A minibinder and its site on a cupin protein

The target was a cupin domain-containing protein, a member of a family built around a small β-barrel.

Target sequence: MPIIRLYTGDDGQSHIEELDLESHPELAALQSTTGIVFRRVEPGYFSDWHCAPRRQFVITLEGEVEIGLGDGTVHRFGPGHATLAEDLTGQGHTTRAVGDRPRLTATVPLDG

The binder was a helical miniprotein of 85 residues.

Starting sequence: GNVGPNSPVAKRYQRLAIEAYRRGDLDRAREVFREAARDPNLMFSVIDALEEVLEREGRRRPDLARKVRTLAYRRMASNGYDPPQ

The predicted pose of the binder on its target:
């Protein structure tokens, strides 16, 4: 699915849930945001274990990312993918820009 | 102003953040980040210095490294800066 939710489970670990529009109609309603910021990072850019700093959508416009989770799995996403980052507590995740092209993202923090 | 990473004020905040991390003092780290975030160049210089220490030392205390990194990123976000994702 092109939209995923990254959240903290009861075990204190970050998990990925696919957000299917049919089962998540809230995605089709307007959401209040505080703004939008674009970011470009070179391949190899790495942010070690951390939690999401706030609820936000991160949309990959170009390049690819690997999100590492506490269970040892690594999840790779490319252009056209959106992550709702909500793992505000617990182990968090790692983030690595991968592939041959710089990763260009749009980050949209949610209001509230 | 523009605060360079070698300025006396930048070096002081870098040291304070690193000392807070090494002591495991999360409240002090939060306070240092709040103060540094008033100037984005100062905050970025503190983050850069702290990340170098976390790369060398963080595997030995992974929970502490994660918590301190998250506190820094939260402070960046609340001040309108672009933290790592």
């Amino acid at each position: 699915m092109p939209i995923i939710r990254l959240y903290t489970g009861d075990d204190g670990q970050s998990h990925i849930e696919e957000l299917d529009l049919e089962s998540h109609p809230e995605l089709a309603a307007l959401q209040s945001t505080t703004g939008i910021v674009f970011r470009r990072v070179e391949p190899g850019y790495f942010s070690d274990w951390h939690c999401a700093p706030r609820r936000q959508f991160v949309i990959t416009l170009e390049g690819e990312v690997e999100i590492g989770l506490g269970d040892g799995t690594v999840h790779r996403f490319g252009p056209g993918h959106a992550t709702l980052a909500e793992d505000l507590t617990g182990q968090g995740h790692t983030t690595r820009a991968v592939g041959d092209r710089p990763r260009l993202t749009a980050t949209v923090p949610l209001d509230g | 102003g523009n605060v360079g990473p070698n300025s006396p004020v930048a070096k002081r905040y870098q040291r304070l953040a690193i000392e807070a991390y090494r002591r495991g003092d999360l409240d002090r780290a939060r306070e240092v980040f709040r103060e540094a975030a008033r100037d984005p160049n100062l905050m970025f210089s503190v983050i850069d210095a702290l990340e170098e220490v976390l790369e060398r030392e963080g595997r030995r205390r992974p929970d502490l490294a994660r918590k301190v990194r998250t506190l820094a990123y939260r402070r960046m976000a609340s001040n309108g800066y672009d933290p790592p994702q």

The site combined target strand residues, including V37, R39 and T107, with loop residues, chiefly D48 to R54 and L88 to H93. The binder's fourth helix lay against the loops, and its C-terminal tail reached toward the strands. All structures and changes in binding described here came from computation, not experiment. Each step was compared with the parent, the best design up to that point.

The first step paired D82A and P83A in the tail, and predicted binding was stronger. Position 82 lost its packing against target V37 but kept R39, while position 83 left target P53 and only grazed R39. Smaller side chains may have let the tail settle, since binder P84 now rested on R39, but neither substitution could be credited alone. Both were carried forward.

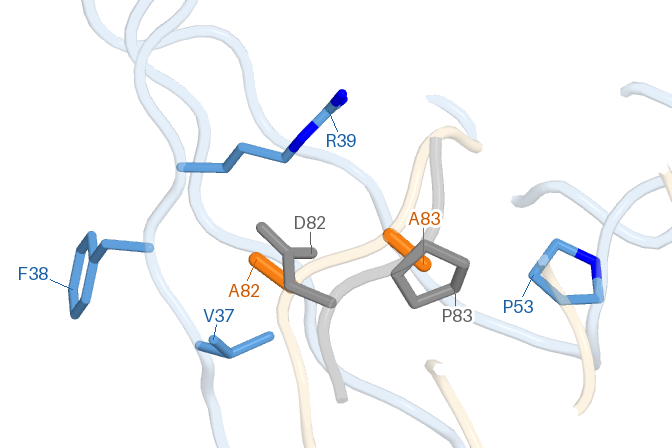
D82A and P83A are shown with target V37, F38, R39 and P53, with old side chains gray, new ones orange and target residues blue. The close-ups each come from a single predicted structure, whose polar contacts are dashed; a bond that most other predictions lack is treated as absent in the text.

A83I came out far behind in the prediction. The alanine had only brushed target R39, yet with isoleucine the binder could not be placed reliably. A branched side chain may have been hard for this part of the tail to accommodate. Alanine stayed.

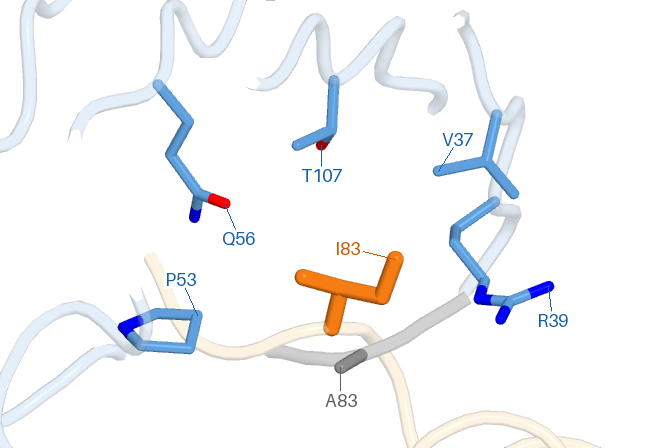
A83I is shown with target V37, R39, P53, Q56 and T107.

With T70L, in the fourth helix, predicted binding was much weaker. Threonine had packed against target C51 and hydrogen-bonded to its backbone. Leucine, whose side chain cannot form that bond, merely skimmed C51, A52 and P53, and binder R69 lost its bond to the target W49 backbone. The position appeared to need a polar group, and the parent was kept.

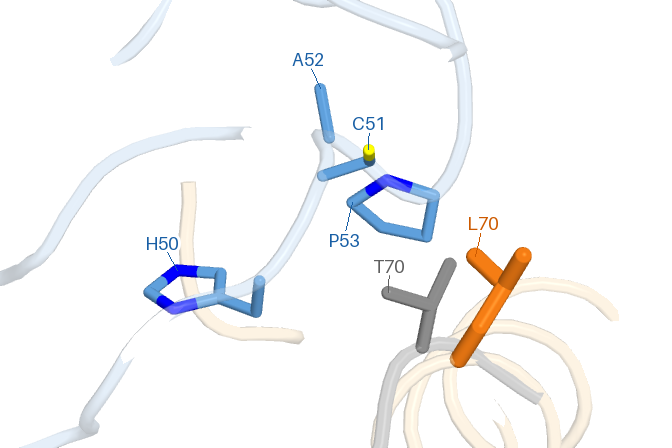
T70L appears beside target H50, C51, A52 and P53.

A82G and Q85I together left predicted binding about the same. Glycine made only faint contact with target V37 and R39. Isoleucine kept glutamine's packing on target V58, added target A85 and lost a hydrogen bond to R103, while its backbone bonded to T95 instead of H50 and H93. Gains and losses may have cancelled, and neither substitution was retained.

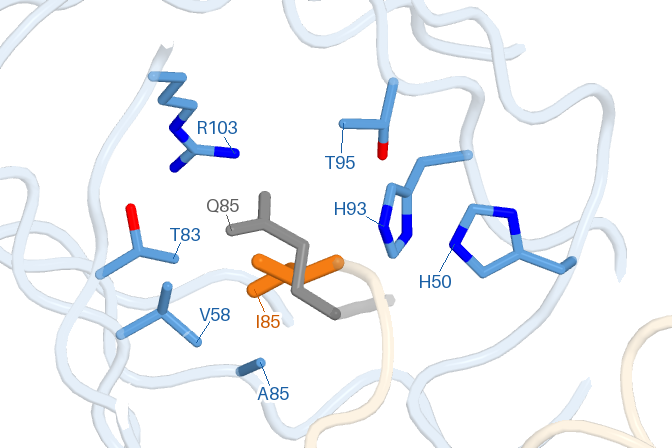
Q85I is drawn among target residues including H50, V58, A85, H93, T95 and R103.

The combination of T70F and A83W was far less likely to bind, by the model, and was dropped. No dependable arrangement of the complex emerged. Phenylalanine could not supply threonine's bond to target C51, and tryptophan added bulk near target R39, so either could have been responsible.

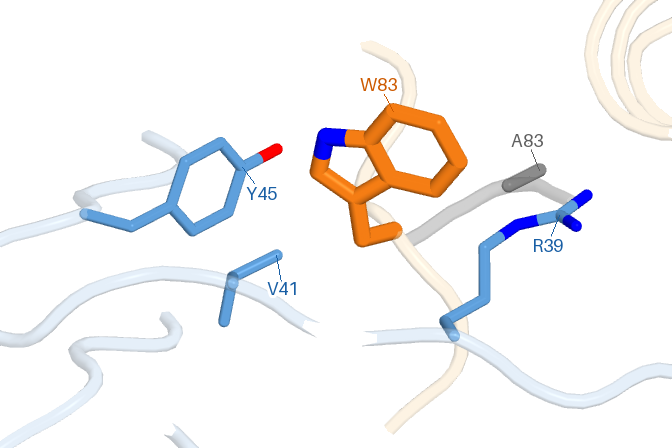
A83W is shown with target R39, V41 and Y45.

R74W, in the fourth helix, fell far behind the parent in the prediction. Arginine had lain against target P53 and hydrogen-bonded to the backbone of L88, whereas the variant had no well-defined position. A rigid ring probably could not replace a flexible chain with a polar tip. Arginine remained.

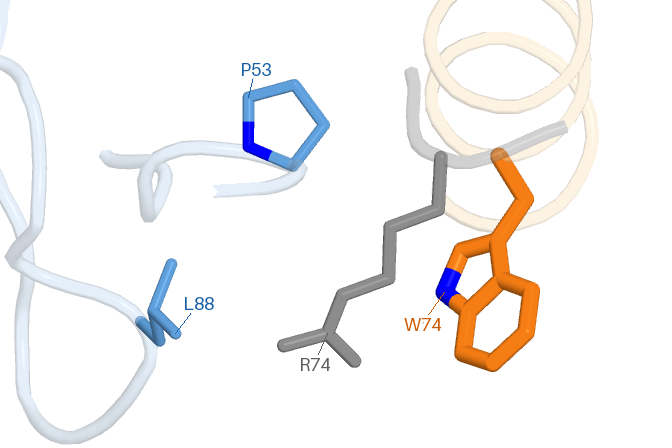
R74W appears with target P53 and L88.

I47V, in the binder's third helix, came out ahead in the prediction and joined the parent. Neither isoleucine nor valine touched the target consistently, so contacts did not explain the gain. An effect on the binder's own packing was one possibility.

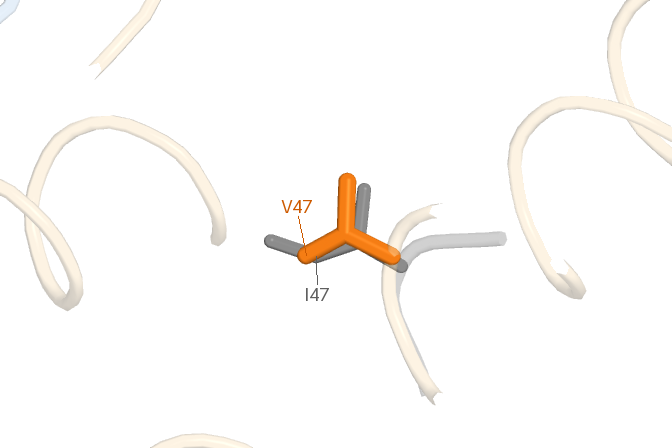
I47V is shown with no target residue close enough to draw.

A77Y made predicted binding much weaker and was set aside. This alanine in the fourth helix had nestled against target P53 and R54, with its backbone hydrogen-bonded to R54. Tyrosine yielded no trustworthy complex, suggesting that so close an approach tolerated a large ring poorly.

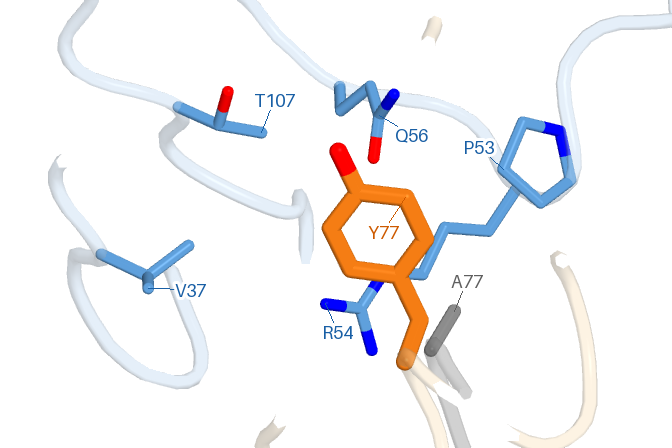
A77Y is drawn with target V37, P53, R54, Q56 and T107.

With T70N, the design was more likely to bind, by the model, and became the parent. Like threonine, asparagine packed against target C51 and bonded to its backbone, and binder Q85 gained a hydrogen bond to target T105. The amide may have offered better geometry while preserving the polar contact that leucine had lacked.

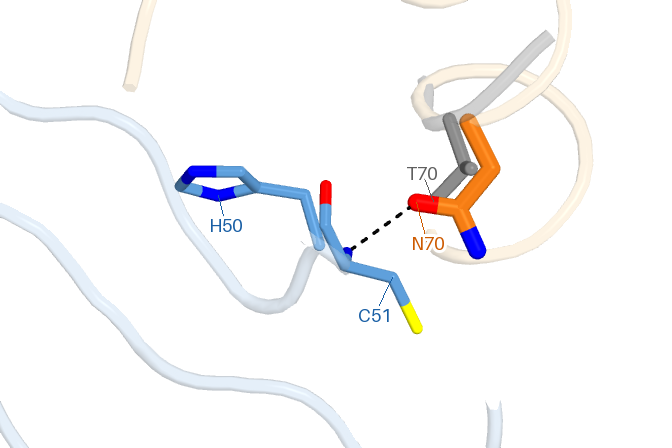
T70N appears beside target H50 and C51.

P84Q, in the tail, came out far behind in the prediction. Proline had rested on target R39, but glutamine only grazed H50. Although the backbone of binder A82 gained a bond to R39, the losses included the salt bridge from binder R59 to target D48 and the bond from binder R69 to target W49. Proline, which was kept, may have stiffened the tail in a shape that suited the wider interface.

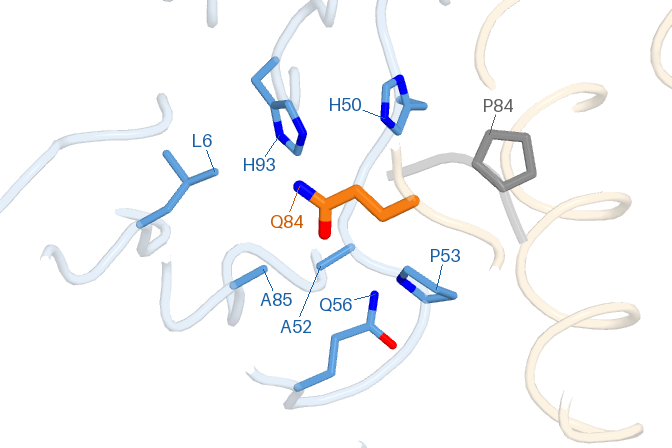
P84Q is shown among target residues including H50, P53, Q56 and H93.

Pairing R59K, in the third helix, with P84Q also left predicted binding much weaker than the parent's. Lysine did not maintain the salt bridge to target D48, glutamine scarcely met R39 and H50, and binder Q85 lost its bonds to target T105 and T107. Because P84Q had been so costly alone, the lysine's share was unclear. Neither was kept.

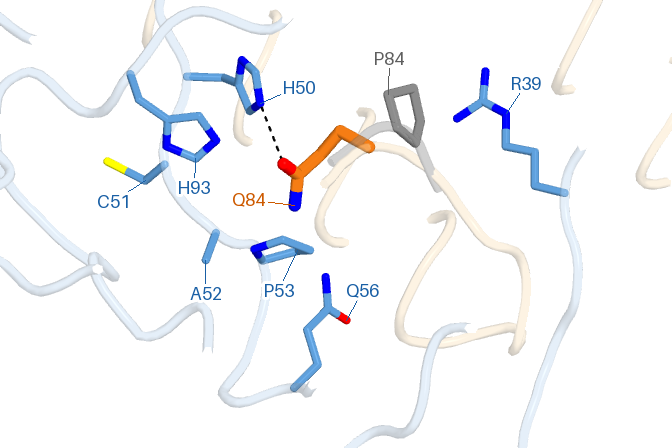
P84Q is drawn with target residues including R39, H50, C51 and P53.

For A82Q, predicted binding was weaker, and alanine stayed. Glutamine packed against target V37 as well as R39, much as the original aspartate had. The extra contact did not account for the decline, though a longer side chain may have constrained the tail unfavorably.

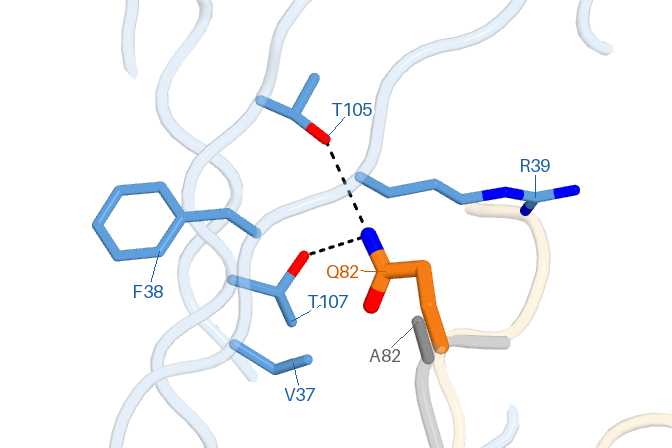
A82Q appears with target V37, F38, R39, T105 and T107.

R15E, in the binder's first helix, came out about level in the prediction. Neither residue made lasting contact with the target, which probably explained why reversing the charge mattered so little. The parent was unchanged.

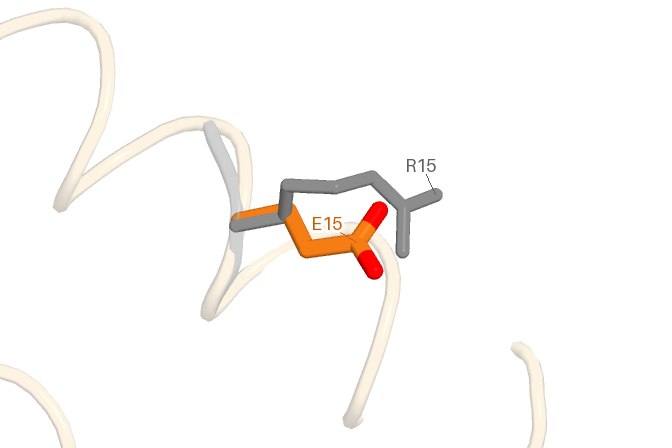
R15E is shown with no target residue near enough to include.

By the model, A77W was far less likely to bind. Tryptophan kept alanine's contacts with target P53 and R54 and reached V37 and T107. Binder P84 gained packing on target Y45 and S47, while Q85 lost its bond to target T105. These contacts did not readily explain so large a drop, but the ring may have displaced the tail. Alanine was retained.

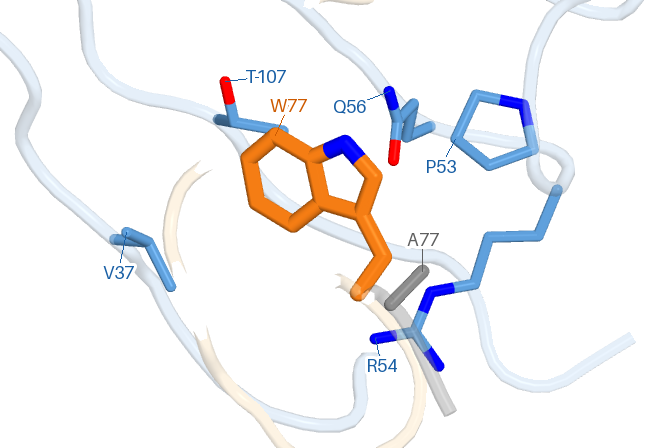
A77W is drawn with target V37, P53, R54, Q56 and T107.

A82T with A83T gave much weaker predicted binding, and the pair was discarded. Position 82 loosened its contact with target R39, while T83 bonded to R39 through its backbone and packed on P53. Binder Q85 lost its bonds to target T105 and T107. Adjacent branched residues may have redirected the tail, although their effects could not be separated.

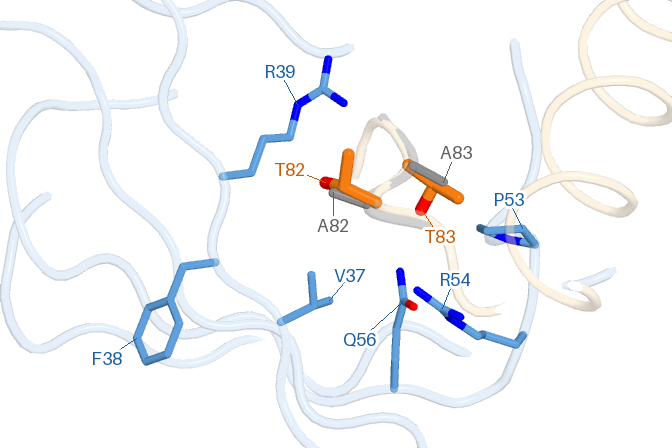
A82T and A83T appear among target residues including V37, F38, R39 and P53.

R75Q, in the fourth helix, made no appreciable difference to predicted binding and was not adopted. Neither side chain engaged the target steadily. The backbone of binder Q85 lost its bonds to target H50, H93 and T95, which suggested that these were dispensable.

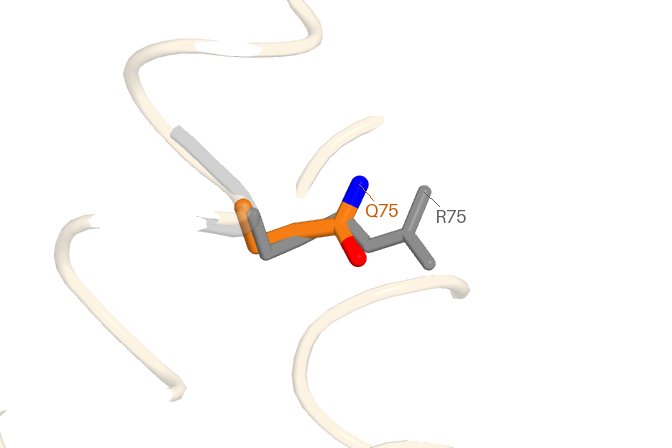
R75Q is shown with no target residue close enough to appear.

R69Y and P84Y together came out far behind in the prediction, and the parent stood. Arginine had packed on target D48 and H50 and bonded to the W49 backbone, while proline had lain on target R39. With both tyrosines, the binder's placement was uncertain, and the cause could have been in the helix, the tail or both.

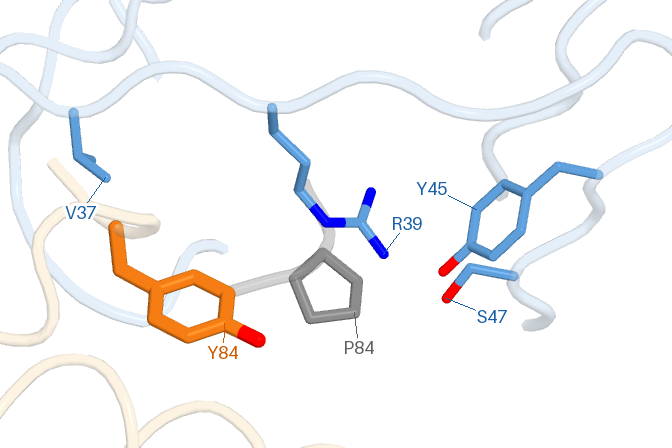
P84Y, with the variant laid onto the parent's pose, is shown with target V37, R39, Y45 and S47.

The best design overall carried I47V, T70N, D82A and P83A. It came out far ahead of the starting design in the prediction, with a confidently modelled interface.

Final sequence: GNVGPNSPVAKRYQRLAIEAYRRGDLDRAREVFREAARDPNLMFSVVDALEEVLEREGRRRPDLARKVRNLAYRRMASNGYAAPQ

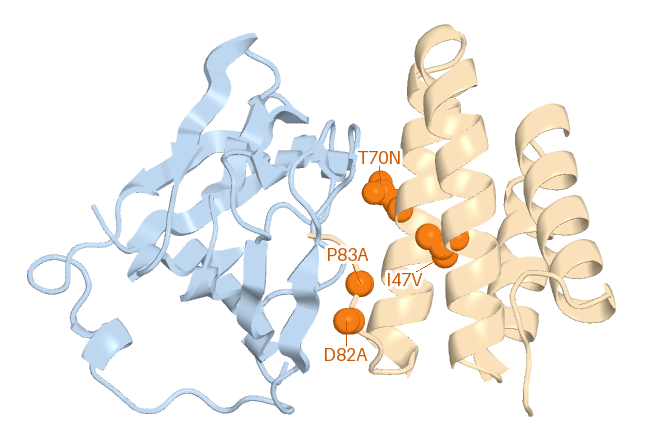
The final complex is shown with the target pale blue, the binder pale orange and side chains that differ from the start as orange spheres.

The predictions favored a helix that offered hydrogen bonds to the backbone of the target's loops: binder R66 to G90, R69 to W49, N70 to C51 and R74 to L88. Binder Y73 bonded to target S47, and R59 paired with target D48, although R66 and Y73 were never varied. Position 70 did best with a compact polar side chain, asparagine ahead of threonine, and position 77 with alanine against target P53. Away from the interface, valine was preferred to isoleucine at binder position 47.

In the tail, the predictions favored alanines at 82 and 83 and a proline at 84 resting on target R39. Position 85 packed on target V58 and seemed more permissive, accepting isoleucine alongside glycine at 82. The changes to avoid, by the model, were a hydrophobic residue at 70, large rings at 74 or 77, bulkier side chains at 82 or 83, and loss of the proline at 84.